# Minibinder substitutions against a sugar N-acetyltransferase

A methionine on a target helix, lying beside an alanine and a valine and flanked by lysines, marked the site on UDP-4-amino-4,6-dideoxy-N-acetyl-beta-L-altrosamine N-acetyltransferase from Pseudomonadota. Nothing was measured experimentally; all structures and binding effects were computational predictions.

Target sequence: MQSVVLRKIAQCTDEQKSAMRLVRNQPSVRTSMYTDHEITSEEHLAWLERTLNDPNQIFFIVLVHNNVAGAASINAMDRRHKKADWAFYLDENQRGGLGAAIEFALINHVFDDLALEKLNCEVLETNPAVVKMHQKFGFEREGLRRSNVIKNGERIGVHFLGLTRPDWSARRGNVEENHRSVLDRFSVIIEE

Starting binder, 63 residues: MTEDEFWELWDNTKYDDLFLEVFDNYYGGEMYGDSALSSAEARKALEKFMAELEEEVEKFNAQ

Computed backbone of the complex, before any changes:
Amino acid sequence: MQSVVLRKIAQCTDEQKSAMRLVRNQPSVRTSMYTDHEITSEEHLAWLERTLNDPNQIFFIVLVHNNVAGAASINAMDRRHKKADWAFYLDENQRGGLGAAIEFALINHVFDDLALEKLNCEVLETNPAVVKMHQKFGFEREGLRRSNVIKNGERIGVHFLGLTRPDWSARRGNVEENHRSVLDRFSVIIEE
Amino acid sequence: MTEDEFWELWDNTKYDDLFLEVFDNYYGGEMYGDSALSSAEARKALEKFMAELEEEVEKFNAQ
Repeated sequence: MQSVVLRKIAQCTDEQKSAMRLVRNQPSVRTSMYTDHEITSEEHLAWLERTLNDPNQIFFIVLVHNNVAGAASINAMDRRHKKADWAFYLDENQRGGLGAAIEFALINHVFDDLALEKLNCEVLETNPAVVKMHQKFGFEREGLRRSNVIKNGERIGVHFLGLTRPDWSARRGNVEENHRSVLDRFSVIIEE
Repeated sequence: MTEDEFWELWDNTKYDDLFLEVFDNYYGGEMYGDSALSSAEARKALEKFMAELEEEVEKFNAQ
């Protein structure tokens, strides 16, 4: 069982914040974003300032044995409508279902600790495996925006997926049981 | 199998843990499930993922 900590970026060391840029710039991670340019030190510092001052975002650094292994975020929190978007990415050497363990823990955090009622995410239409991955946790496709982004000179559609708190309450037990061997591999703690 | 048959395999399937374990090898828990790859390159990556999953299912069923 591996110990995993999601620590708010404001509580991370300067070394951990700097290491985050290196993970973000890995080809596999950088190419998984809407933009694929390499982030400079100056851009990273500007992003850090915006992130630290955004009251509608919670940005976590993923730590495995105190080493930076990725990021997870809760974005565009809307406390009036009790909803948010979420995302994560992992260092390319992280394997064995860590993404699933983070997803399970983050969904619980959103609905239990933050008391939100709707969680949303987006998936490029070229990545059907990611849609299927989220569906295993109870996310449902809510639509496709055709030609929504430009990647490498191509216009690509975007799937929009959502999960409601009542649906999660009904499904959580089965999700945990059906994925127990993967979920028991990791001890995920989301710090306050 | 066809791609459609492949995706139906994962609906209500006993192979869910195999899917979750292999998924990180190719997608790393991507935020949007994006790739900067061209559609052709994304197709190739998907085909490698599908092939590894089929191999793992065969190993599981041989037990």

The binder met the target with three helices and a long loop between the second and third. Each variant was made from the parent, meaning the best design up to that point.

## Asn25→Lys and Leu53→Ile

This pair was predicted to favor binding and became the parent. In helix 2, Asn25 had hydrogen-bonded to target Arg95, which lysine only grazed. Position 53, in helix 3, made no lasting target contact with either side chain. The gain may have been indirect, as binder Thr13 now reached target Asn178 and binder Asp17 bonded to the backbone of target Val182.

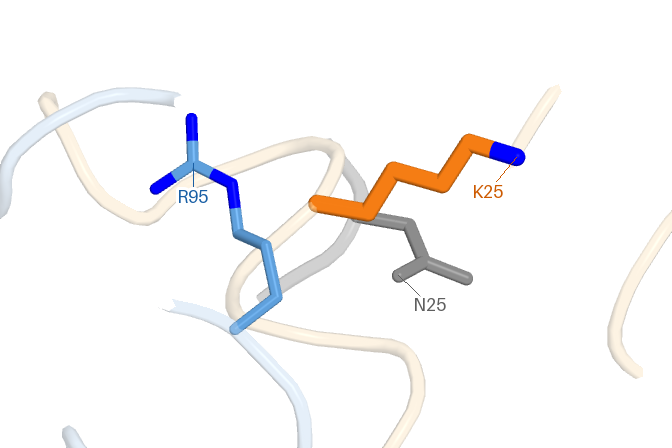
Asn25→Lys beside target Arg95, with the old side chain gray, the new one orange and target residues blue. The close-ups each come from a single predicted structure, whose polar contacts are dashed; the description keeps to bonds found in a majority of the models.

## Glu21→His and Phe23→Met

Per the model, these substitutions probably impaired recognition severely, and they were dropped. In the parent's helix 2, Glu21 formed a salt bridge with target Arg185, while Phe23 covered target Ala129, Val130 and Met133. The variant gave up both the negative charge and the phenyl ring, and could not be placed reliably.

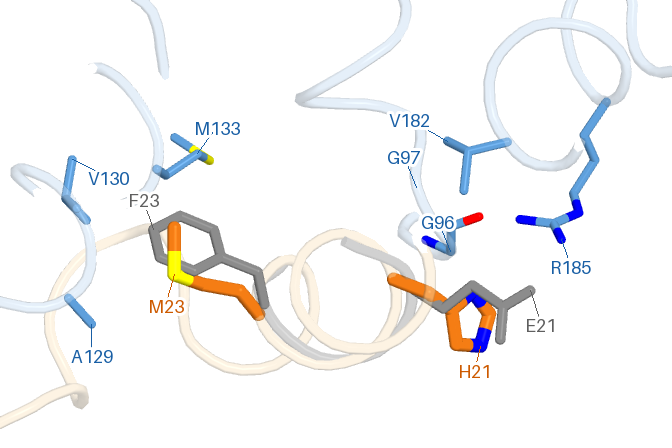
Glu21→His and Phe23→Met with target Ala129, Val130, Met133 and Arg185.

## Asp24→Pro

The computed effect on binding was strongly unfavorable, so the parent stood. Binder Asp24 had hydrogen-bonded to the backbone of target Leu98 and Gly99. Proline has no carboxylate and tends to distort helices, either of which could explain why no credible complex emerged.

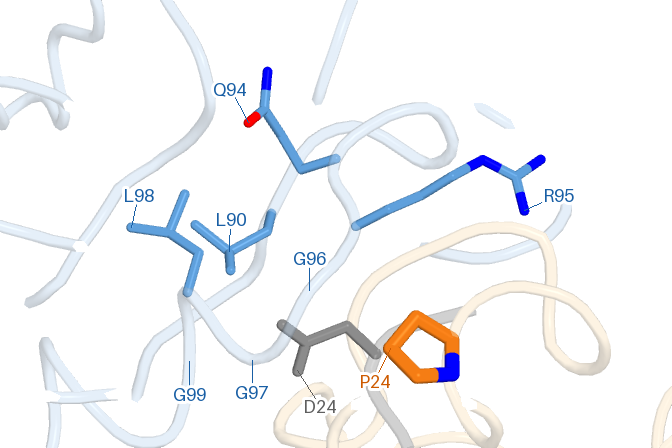
Asp24→Pro near target Gly97, Leu98 and Gly99.

## Asp16→Asn and Ala36→Asp

Together these were favorable for predicted binding and were kept. In helix 2, Asn16 replaced a salt bridge to target Lys136 with a hydrogen bond. The binder shifted, and its loop residue 36 left target Ser32, Tyr34 and Leu124 to form a salt bridge with Arg30. Binder Asp34 also paired with target Lys151, so better charge matching may have contributed.

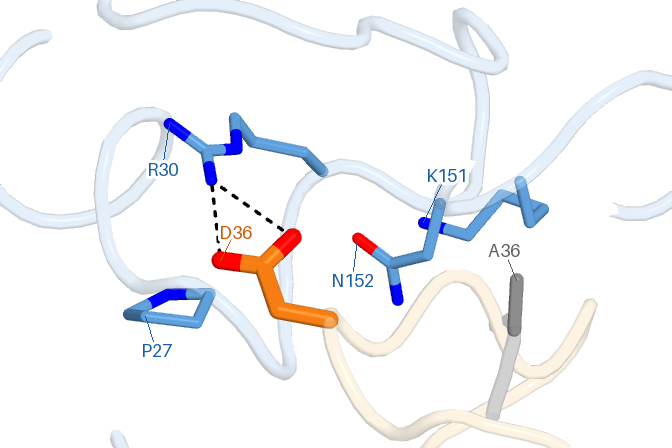
Ala36→Asp with target Pro27, Arg30, Lys151 and Asn152, the old binder laid onto the new pose.

## Gly33→Val and Leu46→Val

The model indicated that this pair probably weakened recognition greatly, and it was discarded. The backbone of loop residue Gly33 had bonded to target Asn127, and Leu46 in helix 3 had rested on target Pro128. Branched valine may have restricted the loop or shortened the helix's reach, but no dependable pose was available to check.

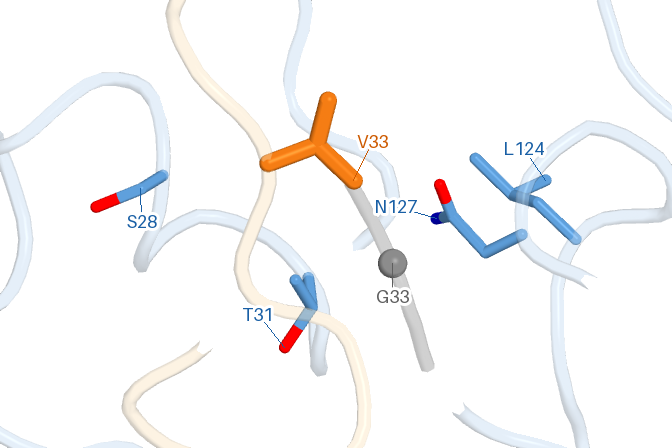
Gly33→Val near target Leu124 and Asn127, the variant laid onto the earlier design's pose.

## Asp24→Gly and Phe49→Tyr

The predicted effect was strongly unfavorable, and neither substitution was retained. In helix 3, Tyr49 touched target Ala129 as phenylalanine had. Gly24, however, lost the aspartate's hydrogen bonds to the backbone of target Gly96, Gly97 and Leu98. Taken with the proline result, this suggested that the missing carboxylate was the main cost.

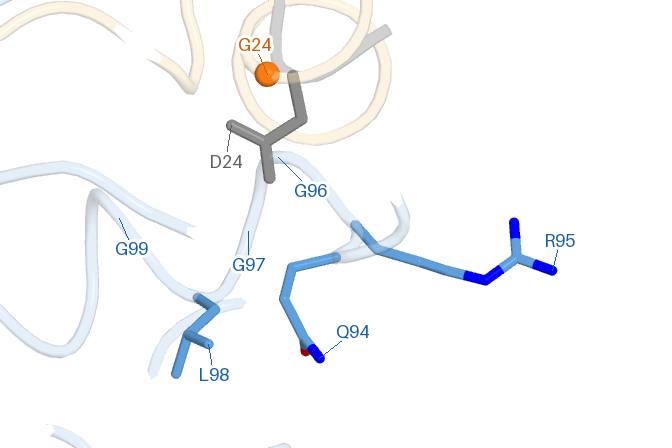
Asp24→Gly beside target Gly96, Gly97 and Leu98.

## Glu21→Lys, Met31→Leu, Asp34→Glu and Ser39→Glu

This set was highly unfavorable for modelled binding and was dropped. Binder Lys21 faced target Arg185 with a like charge, and binder Glu39 did the same at target Glu154, where serine had hydrogen-bonded. In the loop, Glu34 lost the salt bridge to target Lys151, and residue 31 moved from target Phe88 to Tyr89. Charge mismatch was a plausible cause, though no substitution was isolated.

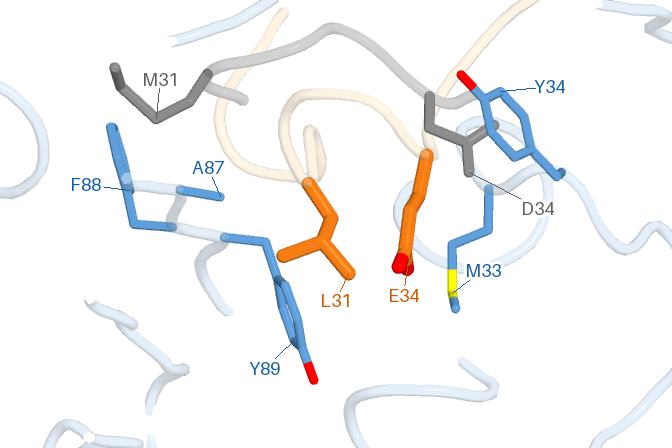
Asp34→Glu and Met31→Leu with target Tyr34, Phe88 and Tyr89, the old binder laid onto the new pose.

## Phe23→Met

Per the model, this substitution alone probably impaired recognition severely, so phenylalanine stayed. No reliable bound arrangement was found. Methionine is also hydrophobic, but its flexible chain apparently could not replace a broad, rigid ring against target Ala129, Val130 and Met133. This substitution might therefore account for the earlier result with Glu21→His.

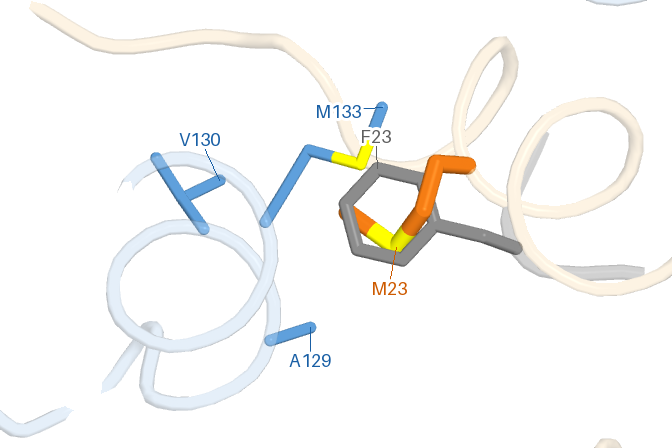
Phe23→Met against target Ala129, Val130 and Met133.

## Glu30→His

The computed effect on binding was favorable, and histidine was carried forward. Glu30, in the binder loop, had only skimmed target Ser28, Asn127 and Val130, whereas histidine settled against Ser28. A mostly neutral ring may have suited this uncharged spot better than a carboxylate.

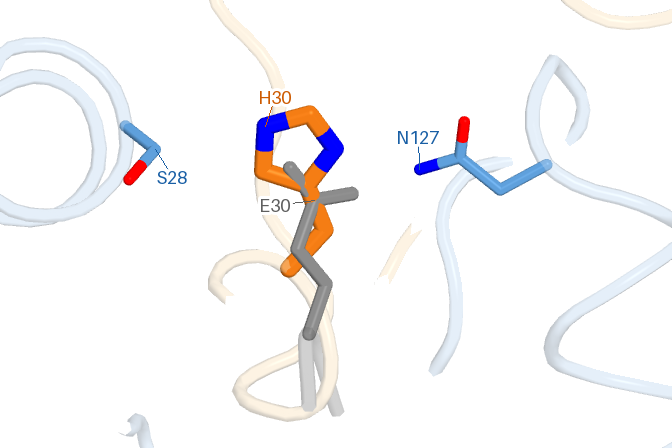
Glu30→His with target Ser28 and Asn127.

## Tyr32→Glu and Ala42→Leu

These were predicted to be very unfavorable for binding and were set aside. Loop residue 32 still touched target Ala87 and Tyr89 but lost its backbone pairing with Phe88. In helix 3, Leu42 added contact with target Asn127, while binder Leu46 left target Pro128. Either the new charge or the added bulk could have been responsible.

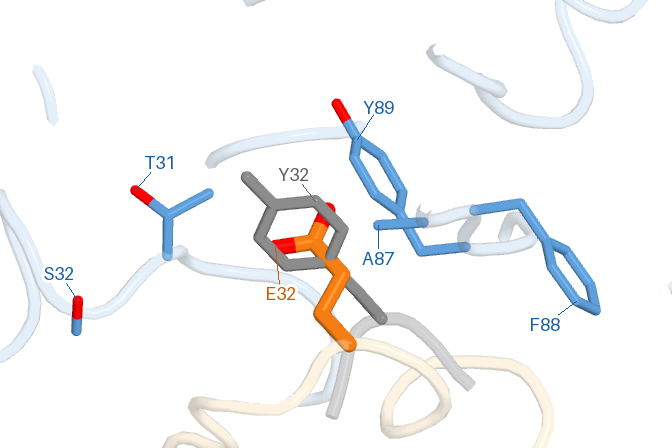
Tyr32→Glu beside target Ala87, Phe88 and Tyr89.

## Asn16→Asp, Leu20→Ala, Met31→Gly and Tyr32→Ser

According to the model, this combination probably enhanced recognition, and it became the parent. Binder Asp16 restored the salt bridge to target Lys136, while Ala20 surrendered most of leucine's packing on target Ala100, Met133, His179 and Val182. In the loop, the Gly31 backbone bonded to target Phe88 and His134, and Ser32 bonded to the backbone of target Trp86. Smaller side chains may have let the loop fit the target strand more closely, although the gain belonged to the whole set.

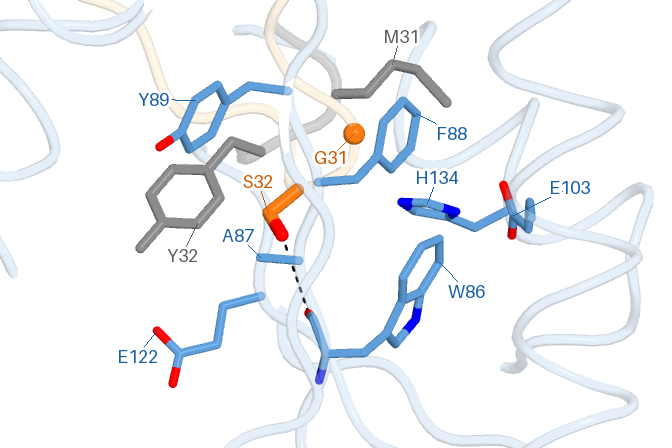
Tyr32→Ser and Met31→Gly with target Trp86, Phe88 and His134.

## Ser35→Ile

The predicted effect was essentially null, and serine remained. Isoleucine turned a glancing loop contact with target Asn127 into packing, but binder Asp34 lost touch with target Ser32, perhaps offsetting it.

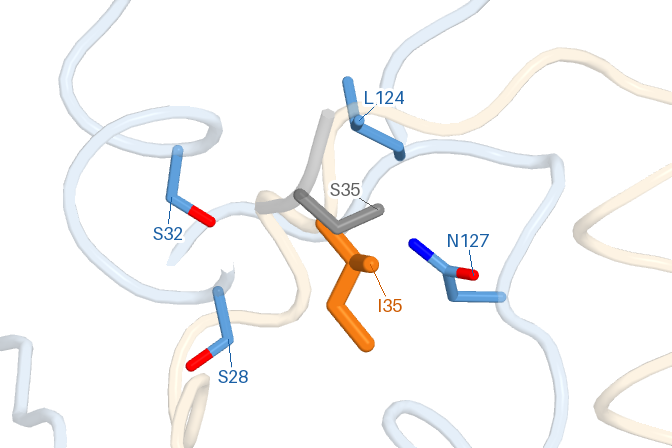
Ser35→Ile near target Ser32, Leu124 and Asn127.

## Trp7→Phe and Gly29→Pro

This pair was favorable for computed binding and was adopted. In helix 1, Phe7 kept tryptophan's contacts with target Pro128, Ala129 and Lys132. Pro29 lay against target Ser28 and Glu92 and may have stiffened the loop. Binder Asp11 gained a salt bridge to target Lys132, although binder Gly31 lost its hydrogen bonds to the target.

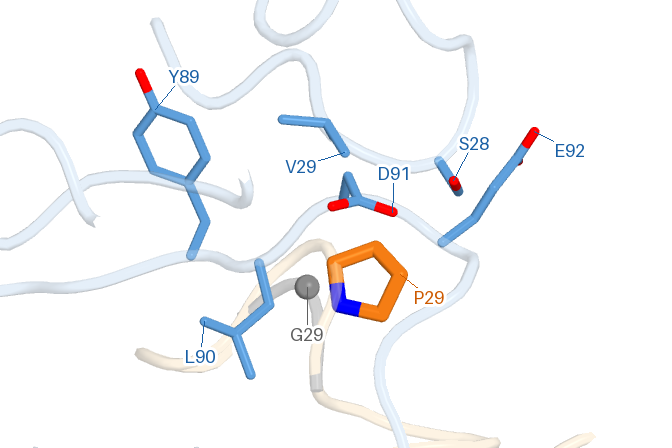
Gly29→Pro with target Ser28 and Glu92.

## Lys25→Arg

Per the model, this substitution probably left recognition intact, and the parent was unchanged. Binder Lys25 had leaned on target Arg95, and arginine likewise put a positive charge nearby, offering no evident advantage.

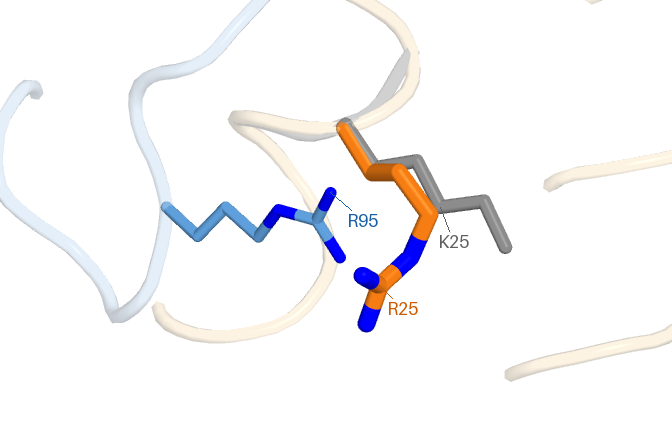
Lys25→Arg beside target Arg95.

## Pro29→Leu and Gly31→Tyr

The computed effect on binding was about null, so neither was kept. Binder Leu29 touched target Val29 and Asp91 instead of Ser28 and Glu92. Binder Tyr31 packed against target Phe88, Gly99 and His134 and bonded to the Ala100 backbone, while binder Ser32 lost a bond to Phe88. The contacts did not explain why the extra packing brought no gain.

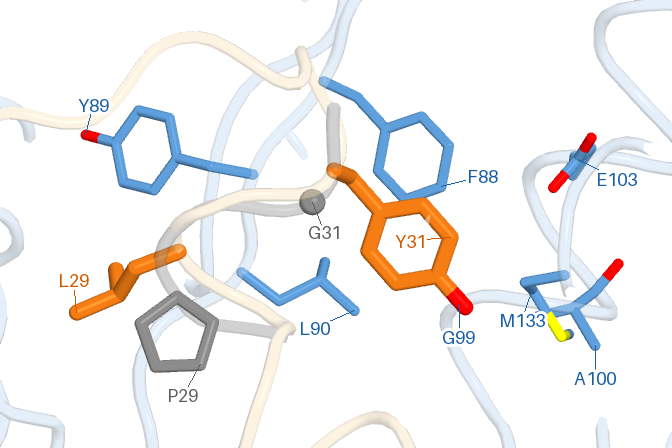
Pro29→Leu and Gly31→Tyr with target Phe88, Gly99 and Ala100.

## Trp10→Tyr and Gly33→Tyr

These were predicted to be strongly unfavorable for binding and were discarded. In helix 1, Tyr10 kept a backbone bond to target Lys136 but lost tryptophan's packing across Ala129, Lys132, Met133 and Lys136. Binder Tyr33 lost the backbone bond to target Asn127. The loop may have needed glycine here, though neither valine nor tyrosine was tested alone.

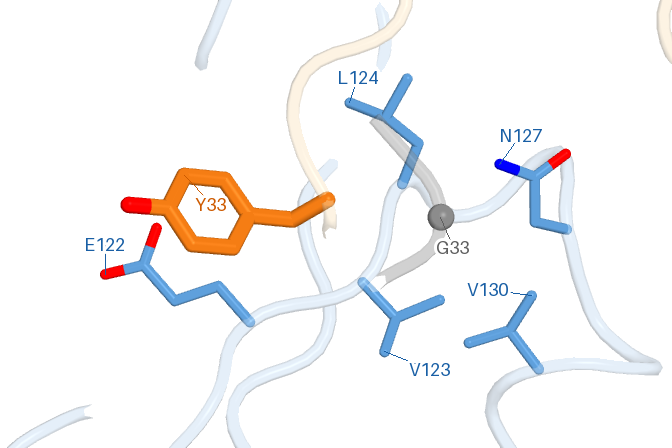
Gly33→Tyr near target Leu124 and Asn127.

## The final design and what the target favored

The best design was the variant that introduced Trp7→Phe and Gly29→Pro, with far better predicted binding than the start and a confidently modelled interface. It also carried Leu20→Ala, Asn25→Lys, Glu30→His, Met31→Gly, Tyr32→Ser, Ala36→Asp and Leu53→Ile.

Final binder: MTEDEFFELWDNTKYDDLFAEVFDKYYGPHGSGDSDLSSAEARKALEKFMAEIEEEVEKFNAQ

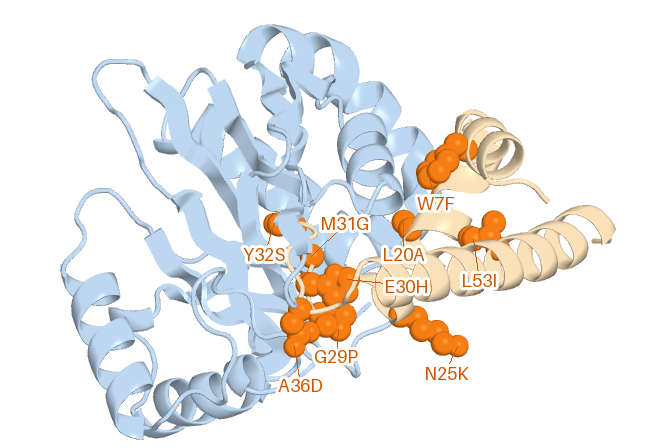
The final complex, with the target pale blue, the binder pale orange and side chains that differ from the start as orange spheres.

The predictions favored aromatic cover of the target helix from Pro128 to Lys136, supplied by binder Phe7, Trp10, Phe23, Tyr27 and Phe49, with the clearest evidence for Phe23. They also favored aspartate at binder position 24, facing the backbone of target Gly97 to Gly99. Around these, acidic binder residues 11, 16, 21 and 34 paired with target Lys132, Lys136, Arg185 and Lys151 respectively, and neutral Ser39 met target Glu154.

In the binder loop, the predictions favored His30 and, as parts of combined substitutions, Pro29 and Ser32, while positions 31 and 35 could accept larger residues without benefit. They argued against losing the ring at 23 or the carboxylate at 24. Less certainly, because other substitutions accompanied them, they disfavored replacing binder Trp10 or Gly33, placing glutamate at 32, and setting like charges beside target Arg185 or Glu154.